The target was a DUF2283 domain-containing protein from Planctomycetota, with this sequence: MKTIKILEKKENLDWDYDEDADVLYISIGEPTKAVSVDVGEGVIVRYSEEKGEVVGLTIIGVKEKTLSAIREKS

The starting binder, a nanobody numbered sequentially along its chain, was: QVQLVESGGGLVQAGGSLRLSCAVSGRTDDIEVMGWFRQAPGKEREFVATIWWNSDTTLYADSVKGRFTISRDTAKNMVFLQMNSLKIEDTALYYCAVASDLKILLKNPGGRQVYWGQGTQVTVSS

Computed backbone of the complex, before any changes:
């Protein structure tokens, strides 16, 4: 089994937020082919099988999660 | 090649319910997300709901939250949209679509990486 690299690469970090869908896309490194791995709580990891590393994150419900968390603290 | 066939559209009174089906066939190895979109006359196509093929994770447009439910049957390669508490504003041509990634499906829907059905009409009357 390959050693899986998680968030070790700091190059070409980019993000894109889709306000209508409330989805945050985070890209790590150069664009590459990847598969999606659902890690729960609306977080989807984009994993490159070829490179053995995480190359992106998709976070569903960013605004909703943030508002809910803030309100629980009050 | 991937082919999508929607069914289940029709005429329904406001407050009613309708269930849409989408049969997916062909080469589906790379498909990871499926969704429903709709287009009313004179308006741009808008996302309605998406679901991951190998997960229960779903995403809904604000306008349909609590009223619509997306689901799938992976054994039959089918995607469904249960529409409850229908409003006149829900009148539209409803499309099933699939892609290899959520960003492709939602932000690049016109690209060759997204496969579309031909649509099924939903008409909600008062």
């Amino acid at each position: 089994m390959k050693t899986i690299k998680i968030l070790e690469k700091k190059e070409n970090l980019d993000w894109d937020y889709d306000e209508d869908a409330d989805v945050l896309y985070i890209s790590i490194g150069e664009p590459t082919k990847a598969v999606s791995v659902d890690v729960g709580e609306g977080v989807i990891v984009r994993y490159s099988e070829e490179k053995g590393e995480v190359v992106g994150l998709t976070i569903i419900g960013v605004k909703e999660k943030t508002l809910s968390a803030i309100r629980e603290k009050s | 090649q991937v082919q999508l066939v929607e069914s289940g559209g029709g005429l329904v009174q406001a407050g009613g319910s309708l269930r849409l089906s989408c049969a997916v066939s062909g080469r589906t190895d790379d498909i990871e997300v499926m969704g429903w979109f709709r287009q009313a006359p004179g308006k741009e196509r808008e996302f309605v709901a998406t679901i991951w093929w190998n997960s229960d994770t779903t995403l809904y447009a604000d306008s349909v939250k609590g009223r619509f439910t997306i689901s799938r049957d992976t054994a039959k390669n089918m995607v469904f949209l249960q529409m409850n508490s229908l409003k006149i504003e829900d009148t539209a041509l409803y499309y099933c679509a699939v892609a290899s990634d959520l960003k492709i499906l939602l932000k690049n829907p016109g690209g060759r990486q997204v496969y579309w059905g031909q649509g099924t009409q939903v008409t909600v009357s008062s």

All structures and binding outcomes described here were predicted by computer, and none was measured.

## Trial 1: positions 52 and 107

Tyr in place of Trp52 and Arg in place of Lys107 were evaluated together, and the result was a tighter predicted binder than the starting design. In the binder's CDR2 loop, Tyr52 lay against the target's Ser36 and Ile44, as Trp had. In CDR3, Lys107 had formed a salt bridge with the target's Asp16, whereas Arg, with its broader charged group, bridged to Asp18 as well. The binder's Leu102 also gained contact with the target's Ile60. This trial alone could not apportion the credit, and both replacements entered the working design.

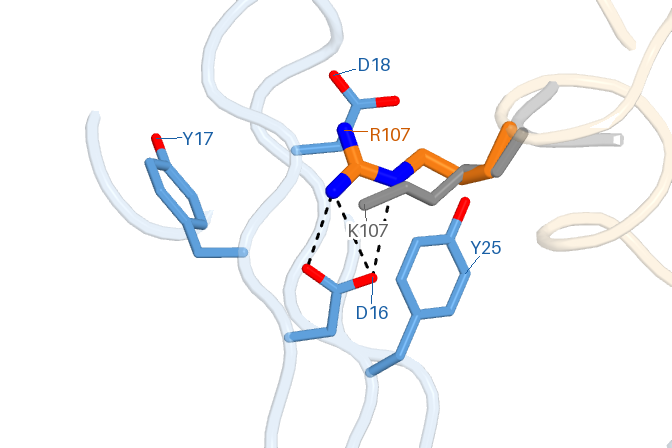
Lys107 to Arg, with the old side chain in gray, the new one in orange, and the target's Asp16, Tyr17, Asp18 and Tyr25 in blue. Each close-up shows one of several predicted models, with close polar atoms joined by dashes; the text goes by what most predictions agree on, which may be fewer bonds.

## Trial 2: position 32

The Glu32 to Leu variant was compared with the working design, and its predicted binding was worse. In CDR1, Glu32 had rested against the target's Val35 and Ser36, hydrogen-bonded to the backbone and side chain of Ser36, and formed a salt bridge with Arg46. Leu kept only a simple contact with Ser36. A hydrocarbon side chain can neither accept hydrogen bonds nor pair with a charge, which probably explained the loss. Glu32 stayed.

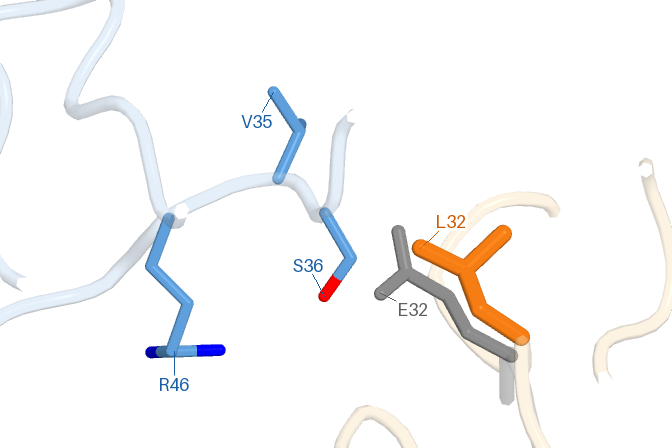
Glu32 to Leu, with the target's Val35, Ser36 and Arg46.

## Trial 3: positions 58 and 59

The form carrying Thr58 to Ile and Leu59 to Asp was predicted to grip the target far less tightly. Before the change, the binder's Thr58 had only grazed the target's Ile60, while Leu59 sat against Val23. The variant could not be placed reliably on the target, so there were no new contacts to read. Putting a charge against a hydrophobic valine was a plausible cause, though Ile58 may have contributed. Neither replacement was kept.

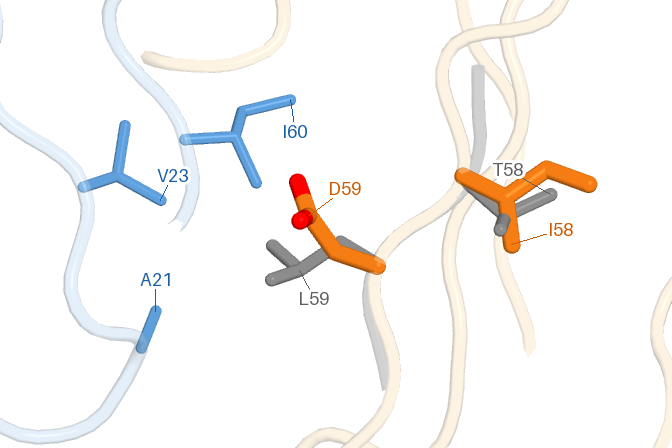
Thr58 to Ile and Leu59 to Asp, laid onto the earlier design's pose, with the target's Ala21, Val23 and Ile60.

## Trial 4: position 32

Glu32 to Asn impaired predicted binding to the target. Asn still touched the target's Ser36 and found a hydrogen bond to the backbone of Ala34, but it lost the hydrogen bonds to Ser36 and the salt bridge with Arg46. Elsewhere, the binder's Asp30 met the target's Lys33, and Arg107 left Tyr25. With Leu and Asn both falling short, polarity alone seemed insufficient here: the length and charge of Glu probably mattered, and it was retained.

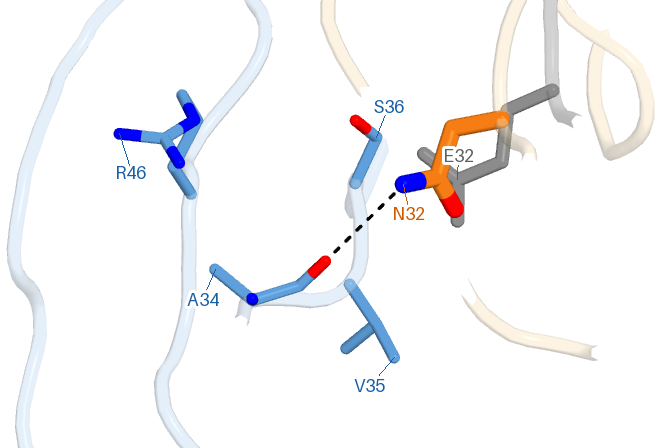
Glu32 to Asn, with the target's Ala34, Val35, Ser36 and Arg46.

## Trial 5: positions 52 and 59

A variant with Tyr52 to Arg and Leu59 to Phe was built from the working design, and it was predicted to be much the weaker binder. No dependable arrangement of the complex emerged. Tyr52 had covered the target's Ser36 and Ile44, and Leu59 had met Val23. Arg may have been a poor match for that uncharged surface, or Phe may have been too bulky. The trial could not distinguish these possibilities, and both replacements were dropped.

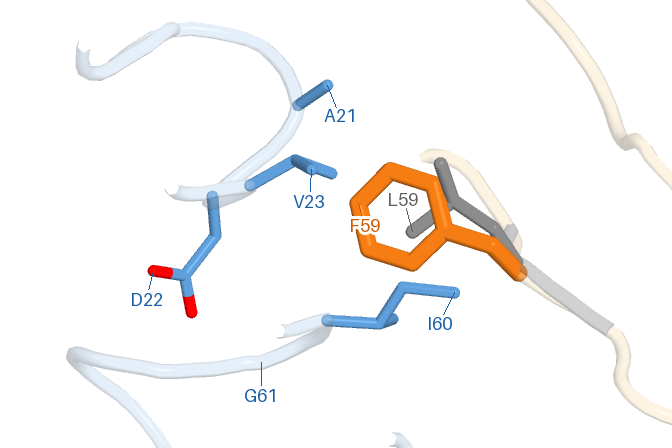
Leu59 to Phe, laid onto the earlier design's pose, with the target's Ala21, Val23 and Ile60.

## Trial 6: positions 32 and 102

With Glu32 to Val and Leu102 to Thr, the modelled association with the target deteriorated sharply. Val32 merely brushed the target's Ser36 and made none of the polar interactions of Glu. In CDR3, Leu102 had lain across the target's Val23, Tyr25 and Ile60, but the smaller, more polar Thr reached only Tyr25. The binder's Asp101 also lost touch with the target's Arg46. Both the polar and the hydrophobic losses probably counted, and the variant was discarded.

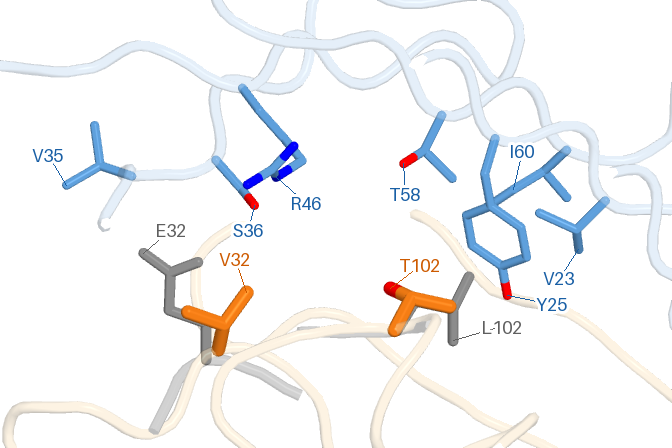
Glu32 to Val and Leu102 to Thr, with the target's Val23, Tyr25, Ser36, Arg46 and Ile60.

## Trial 7: positions 52 and 101

Tyr52 to Trp and Asp101 to Glu were evaluated together, giving a looser predicted binder than the working design. Trp stayed on the target's Ile44 but exchanged Ser36 for Ile60, while the binder's Leu102 lost Ile60 and Glu32 lost Val35. The larger ring may have disturbed its neighbors' fit. Glu101 formed a salt bridge with the target's Arg46, which Asp had simply touched in the working design, yet the pair still came out behind and was not kept.

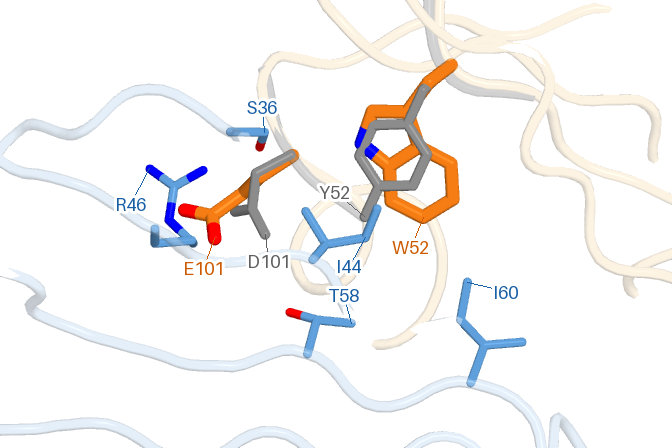
Tyr52 to Trp and Asp101 to Glu, with the target's Ser36, Ile44, Arg46 and Ile60.

## Trial 8: positions 59 and 107

The variant with Leu59 to Phe and Arg107 to Trp was compared with the working design, and its predicted binding was poorer. Phe59 spread from the target's Val23 onto Ala21 and Ile60. Trp107 lay along Asp16, Tyr17, Asp18 and Tyr25 but could form no salt bridges.

Farther away, the binder's Asp30 paired with the target's Lys33, and Asp101 hydrogen-bonded to Tyr25. Glu32, however, lost its links to Val35, the Ser36 backbone and Arg46. Broader aromatic contact apparently did not repay the lost polar interactions, and the variant was set aside. Since Phe59 could be accommodated here, Arg52 became the likelier suspect in trial 5.

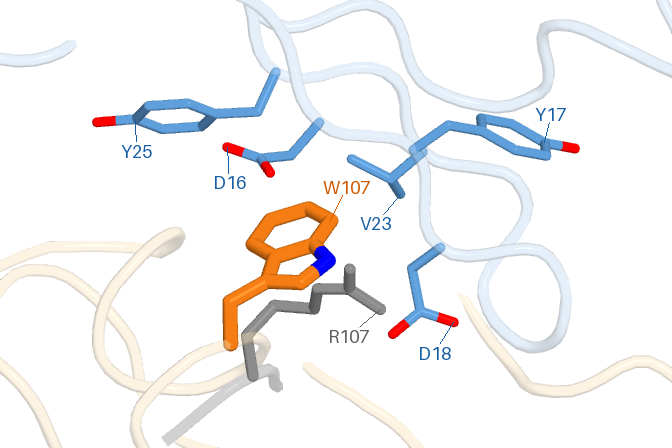
Arg107 to Trp, with the target's Asp16, Tyr17, Asp18 and Tyr25.

## Trial 9: position 52

The Tyr52 to Leu form was predicted to hold the target less tightly. Leu kept the hydrophobic contact with the target's Ile44 but no longer reached Ser36. Because this replacement came alone, it gave clean evidence that hydrophobicity was not enough at this position. The long, flat side chain of Tyr seemed better shaped to span both residues, and it stayed.

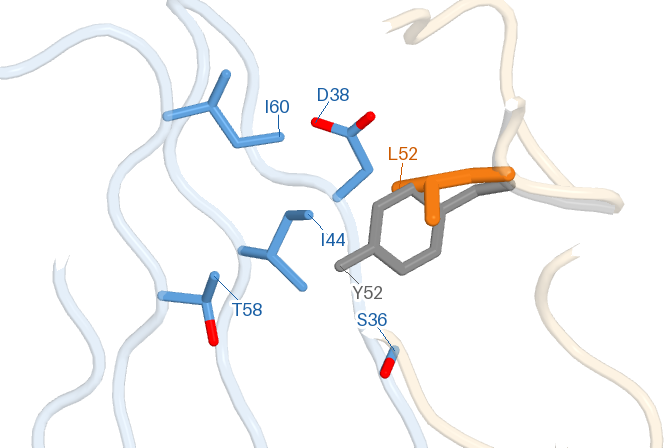
Tyr52 to Leu, with the target's Ser36, Asp38, Ile44 and Ile60.

## Trial 10: positions 52 and 106

Tyr52 to Leu combined with Leu106 to Phe greatly impaired predicted binding. Leu52 again touched only the target's Ile44. In CDR3, Leu106 had skimmed the target's Asp18, Ala21 and Tyr25, and Phe settled against Ala21. The neighboring Arg107 gained a hydrogen bond to the backbone of the target's Tyr17 but lost its salt bridge with Asp18, while Glu32 lost its close fit against Val35 and Ser36. The drop exceeded that from Leu52 alone, suggesting that Phe106 added harm in this setting. Neither was adopted.

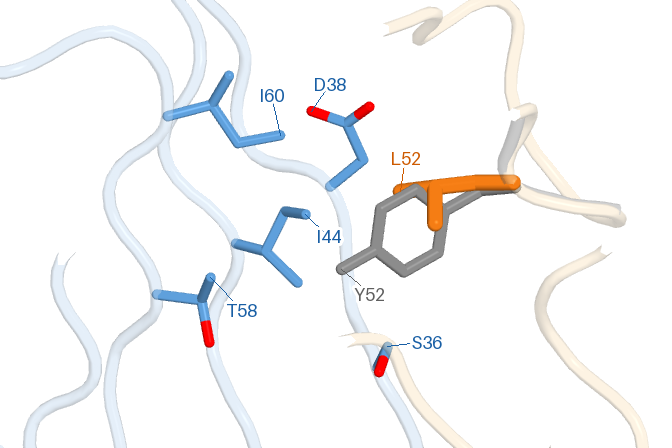
Tyr52 to Leu, one of this trial's replacements, with the target's Ser36, Ile44 and Ile60.

## Trial 11: positions 52 and 103

A variant with Tyr52 to Met and Lys103 to Tyr was built from the working design, and it was the weaker binder in the prediction. Like Leu, Met met the target's Ile44 and missed Ser36. Tyr103 preserved the contacts of Lys with the target's Asp16 and Tyr25 and added a hydrogen bond to Asp16, but removed a positive charge beside that acid. The binder's Asp30 gained a salt bridge with the target's Lys33, and Leu102 left Val23. Either replacement could have been responsible, and both were dropped.

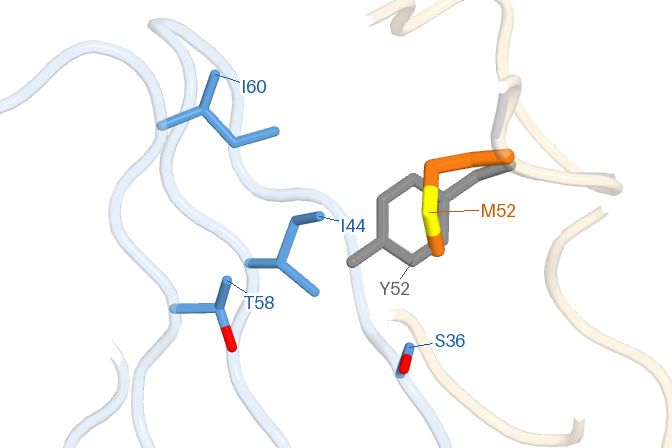
Tyr52 to Met, with the target's Ser36, Ile44, Thr58 and Ile60.

## Trial 12: positions 56 and 57

With Asp56 to His and Thr57 to Val, the predicted association with the target seemed to hold. Position 56 of CDR2 made no lasting contact in either form. Thr57 had hydrogen-bonded to the target's Asp38 and touched Ile44. Val, similar in shape but lacking the hydroxyl, rested against both, and the binder's Ser55 also lost its hydrogen bond to Asp38. Those bonds therefore looked dispensable, at least with this substitute in place. With no gain, the working design was unchanged.

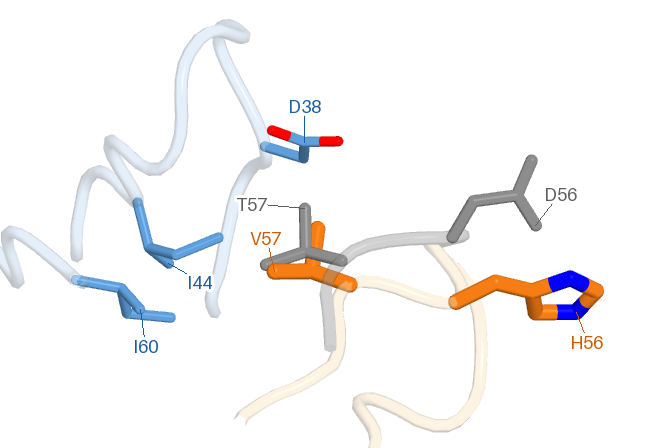
Asp56 to His and Thr57 to Val, with the target's Asp38, Ile44 and Ile60.

## Trial 13: position 57

Thr57 to His was evaluated alone, and the result was a far looser predicted binder. His gave up both the target's Asp38 and Ile44 and touched Ile60 instead. The missing hydrogen bond was unlikely to be the whole explanation, because Val had lacked it too. More probably, the site suited a small, branched side chain and could not seat a ring. Thr57 remained.

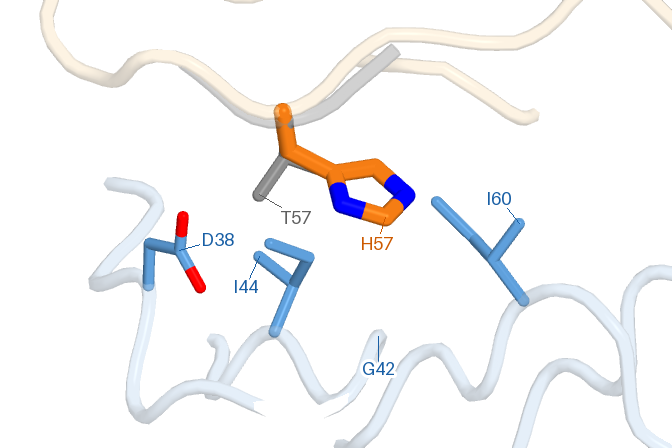
Thr57 to His, with the target's Asp38, Gly42, Ile44 and Ile60.

## Trial 14: position 107

The Arg107 to Lys variant was compared with the working design, and its predicted binding was about equivalent. Lys kept the salt bridge with the target's Asp16 and still touched Asp18 and Tyr25, losing only the bridge to Asp18. Either positive side chain seemed to serve. This reversal also separated the replacements of trial 1, pointing to Tyr52 as the main source of that gain. The working design kept Arg107.

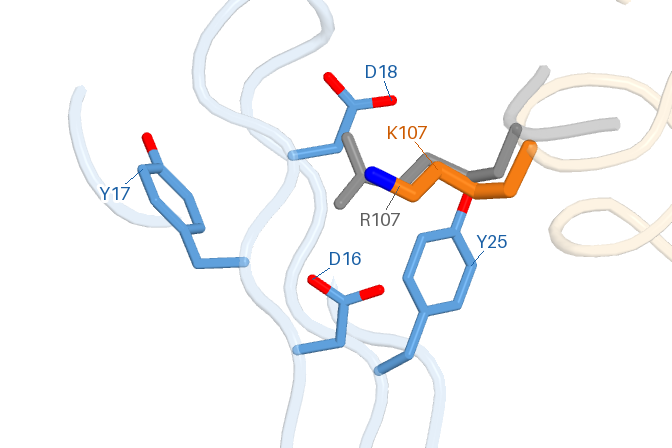
Arg107 to Lys, with the target's Asp16, Tyr17, Asp18 and Tyr25.

## Trial 15: position 106

The Leu106 to Arg form was predicted to grip the target more tightly. Where Leu had made only glancing contacts, Arg formed a salt bridge with the target's Asp18, and Arg107 gained a hydrogen bond to the backbone of Tyr17. Some contact was sacrificed: the binder's framework residue Phe47 left Ala21, Leu102 left Val23, and Arg107 left Tyr25. Matching the charge of this acidic stretch apparently outweighed those losses, and Arg106 joined the working design.

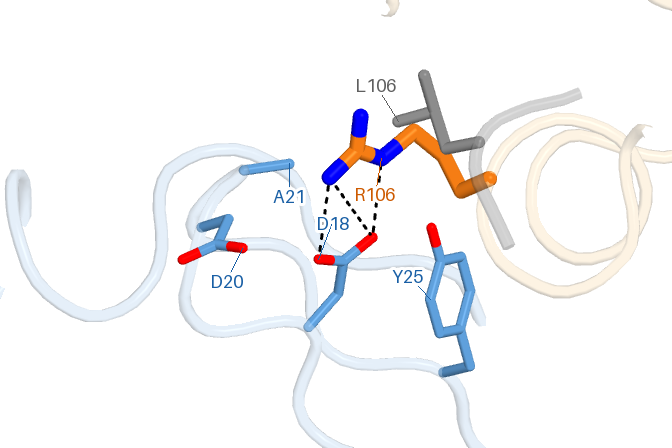
Leu106 to Arg, with the target's Asp18, Asp20, Ala21 and Tyr25.

## Trial 16: positions 106 and 107

Arg106 to Val together with Arg107 to Leu severely impaired predicted binding. Val106 made only faint contact with the target's Asp18 and Tyr25, and Leu107 leaned against the same residues. The salt bridges with Asp16 and Asp18 disappeared, as did the hydrogen bond to the Tyr17 backbone. The separate effects were unknown, but the result supported the idea that this patch favored positive charge. Both arginines stayed.

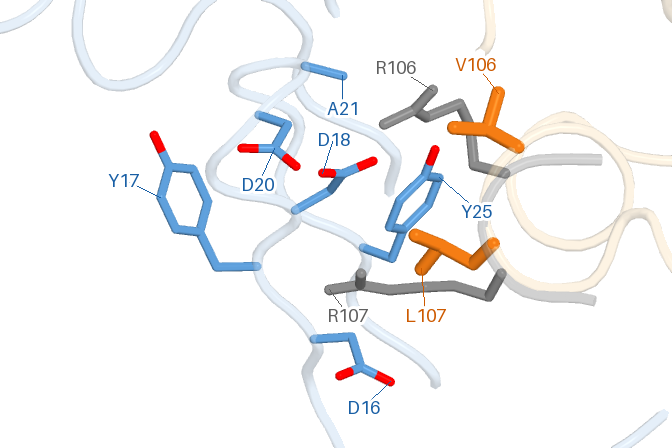
Arg106 to Val and Arg107 to Leu, with the target's Asp16, Tyr17, Asp18 and Tyr25.

## Trial 17: positions 53 and 105

A variant with Trp53 to Arg and Leu105 to Ile was built from the working design, and it was predicted to be the stronger binder. Neither position 53 in CDR2 nor position 105 in CDR3 touched the target consistently, before or after, so the contacts did not explain the gain. An effect on loop shape or overall charge was conceivable but untested. Both replacements were carried forward.

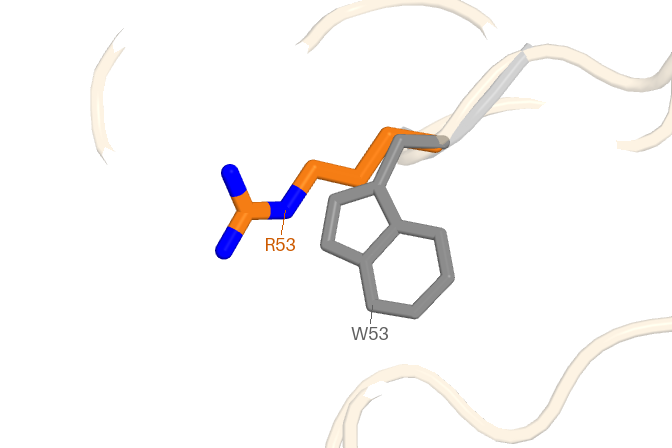
Trp53 to Arg, with no target residue close enough to be drawn.

## Trial 18: positions 101 and 107

With Asp101 to Phe and Arg107 to Tyr, the modelled association deteriorated badly, and no trustworthy binding position was found. In the working design, Asp101 had formed a salt bridge with the target's Arg46. Arg107 had paired with Asp16, hydrogen-bonded to the Tyr17 backbone and touched Asp18. Neutral rings removed a complementary charge at each site and may also have crowded the interface. Neither replacement was retained.

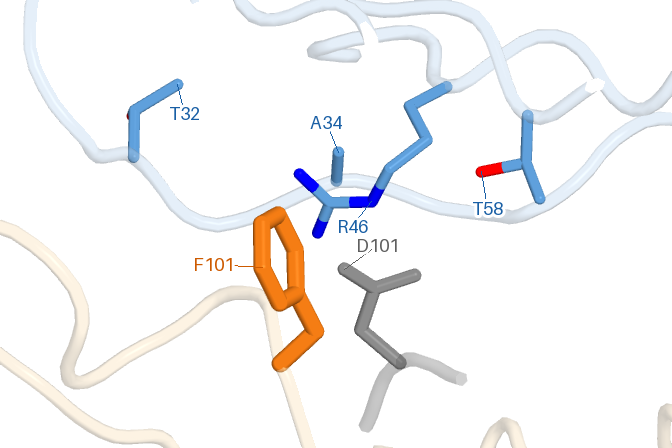
Asp101 to Phe, laid onto the earlier design's pose, with the target's Thr32, Ala34, Arg46 and Thr58.

## Trial 19: positions 52 and 103

Tyr52 to Trp and Lys103 to Thr were evaluated together, and the result was a much looser predicted binder. As in trial 7, Trp traded the target's Ser36 for Ile60, and the binder's Leu102 lost Ile60. The short, neutral Thr103 still touched the target's Tyr25 but no longer reached Asp16. Both changes plausibly contributed, and the variant was dropped.

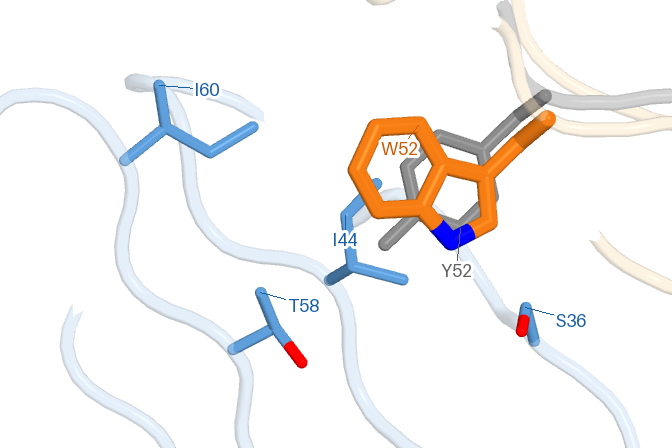
Tyr52 to Trp, with the target's Ser36, Ile44, Thr58 and Ile60.

## What the predictions favored

The best design was the one from trial 17, carrying Trp52 to Tyr, Trp53 to Arg, Leu105 to Ile, Leu106 to Arg and Lys107 to Arg. It was predicted to bind far better than the starting design, with a confidently modelled interface.

Its sequence was: QVQLVESGGGLVQAGGSLRLSCAVSGRTDDIEVMGWFRQAPGKEREFVATIYRNSDTTLYADSVKGRFTISRDTAKNMVFLQMNSLKIEDTALYYCAVASDLKIIRRNPGGRQVYWGQGTQVTVSS

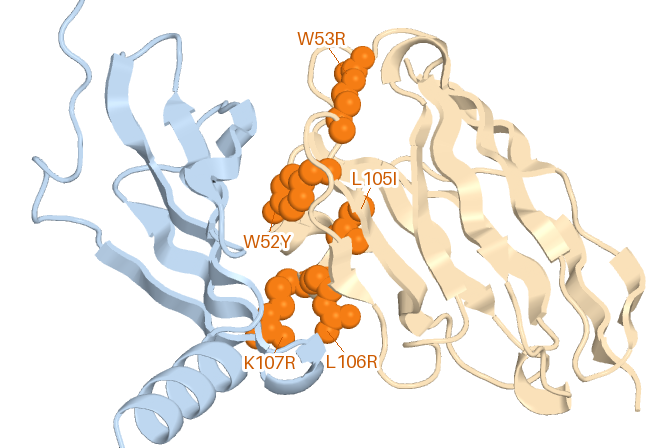
The whole final complex, with the target in pale blue, the binder in pale orange, and the side chains that differ from the start as orange spheres.

The predictions favored positive charge in CDR3 facing the target's Asp16 and Asp18. Arg at 106 improved on Leu, Arg or Lys served at 107, and Lys103 lay against Asp16 and Tyr25. The target's basic residues were met by acids on the binder, with Asp101 pairing with Arg46 and Asp30 with Lys33. Glu was preferred at 32, where it held the target's Ser36 backbone.

On the uncharged surface, shape appeared to matter most. Tyr was favored at 52, spanning the target's Ser36 and Ile44, and a small branched residue, Thr or Val, suited 57 beside Asp38 and Ile44. Leu59 covered the target's Ala21 and Val23, and Leu102 covered Tyr25 and Ile60, although neither leucine was tested alone. Arg53 and Ile105 helped as a pair, for reasons unknown.

The clearest things to avoid, by these predictions, were Leu or Asn at 32, Leu at 52, His at 57, and removing the positive charge from both 106 and 107. Evidence from paired replacements also argued against Trp, Met or Arg at 52, Asp at 59, Thr at 102 or 103, and aromatic rings at 101, 106 or 107.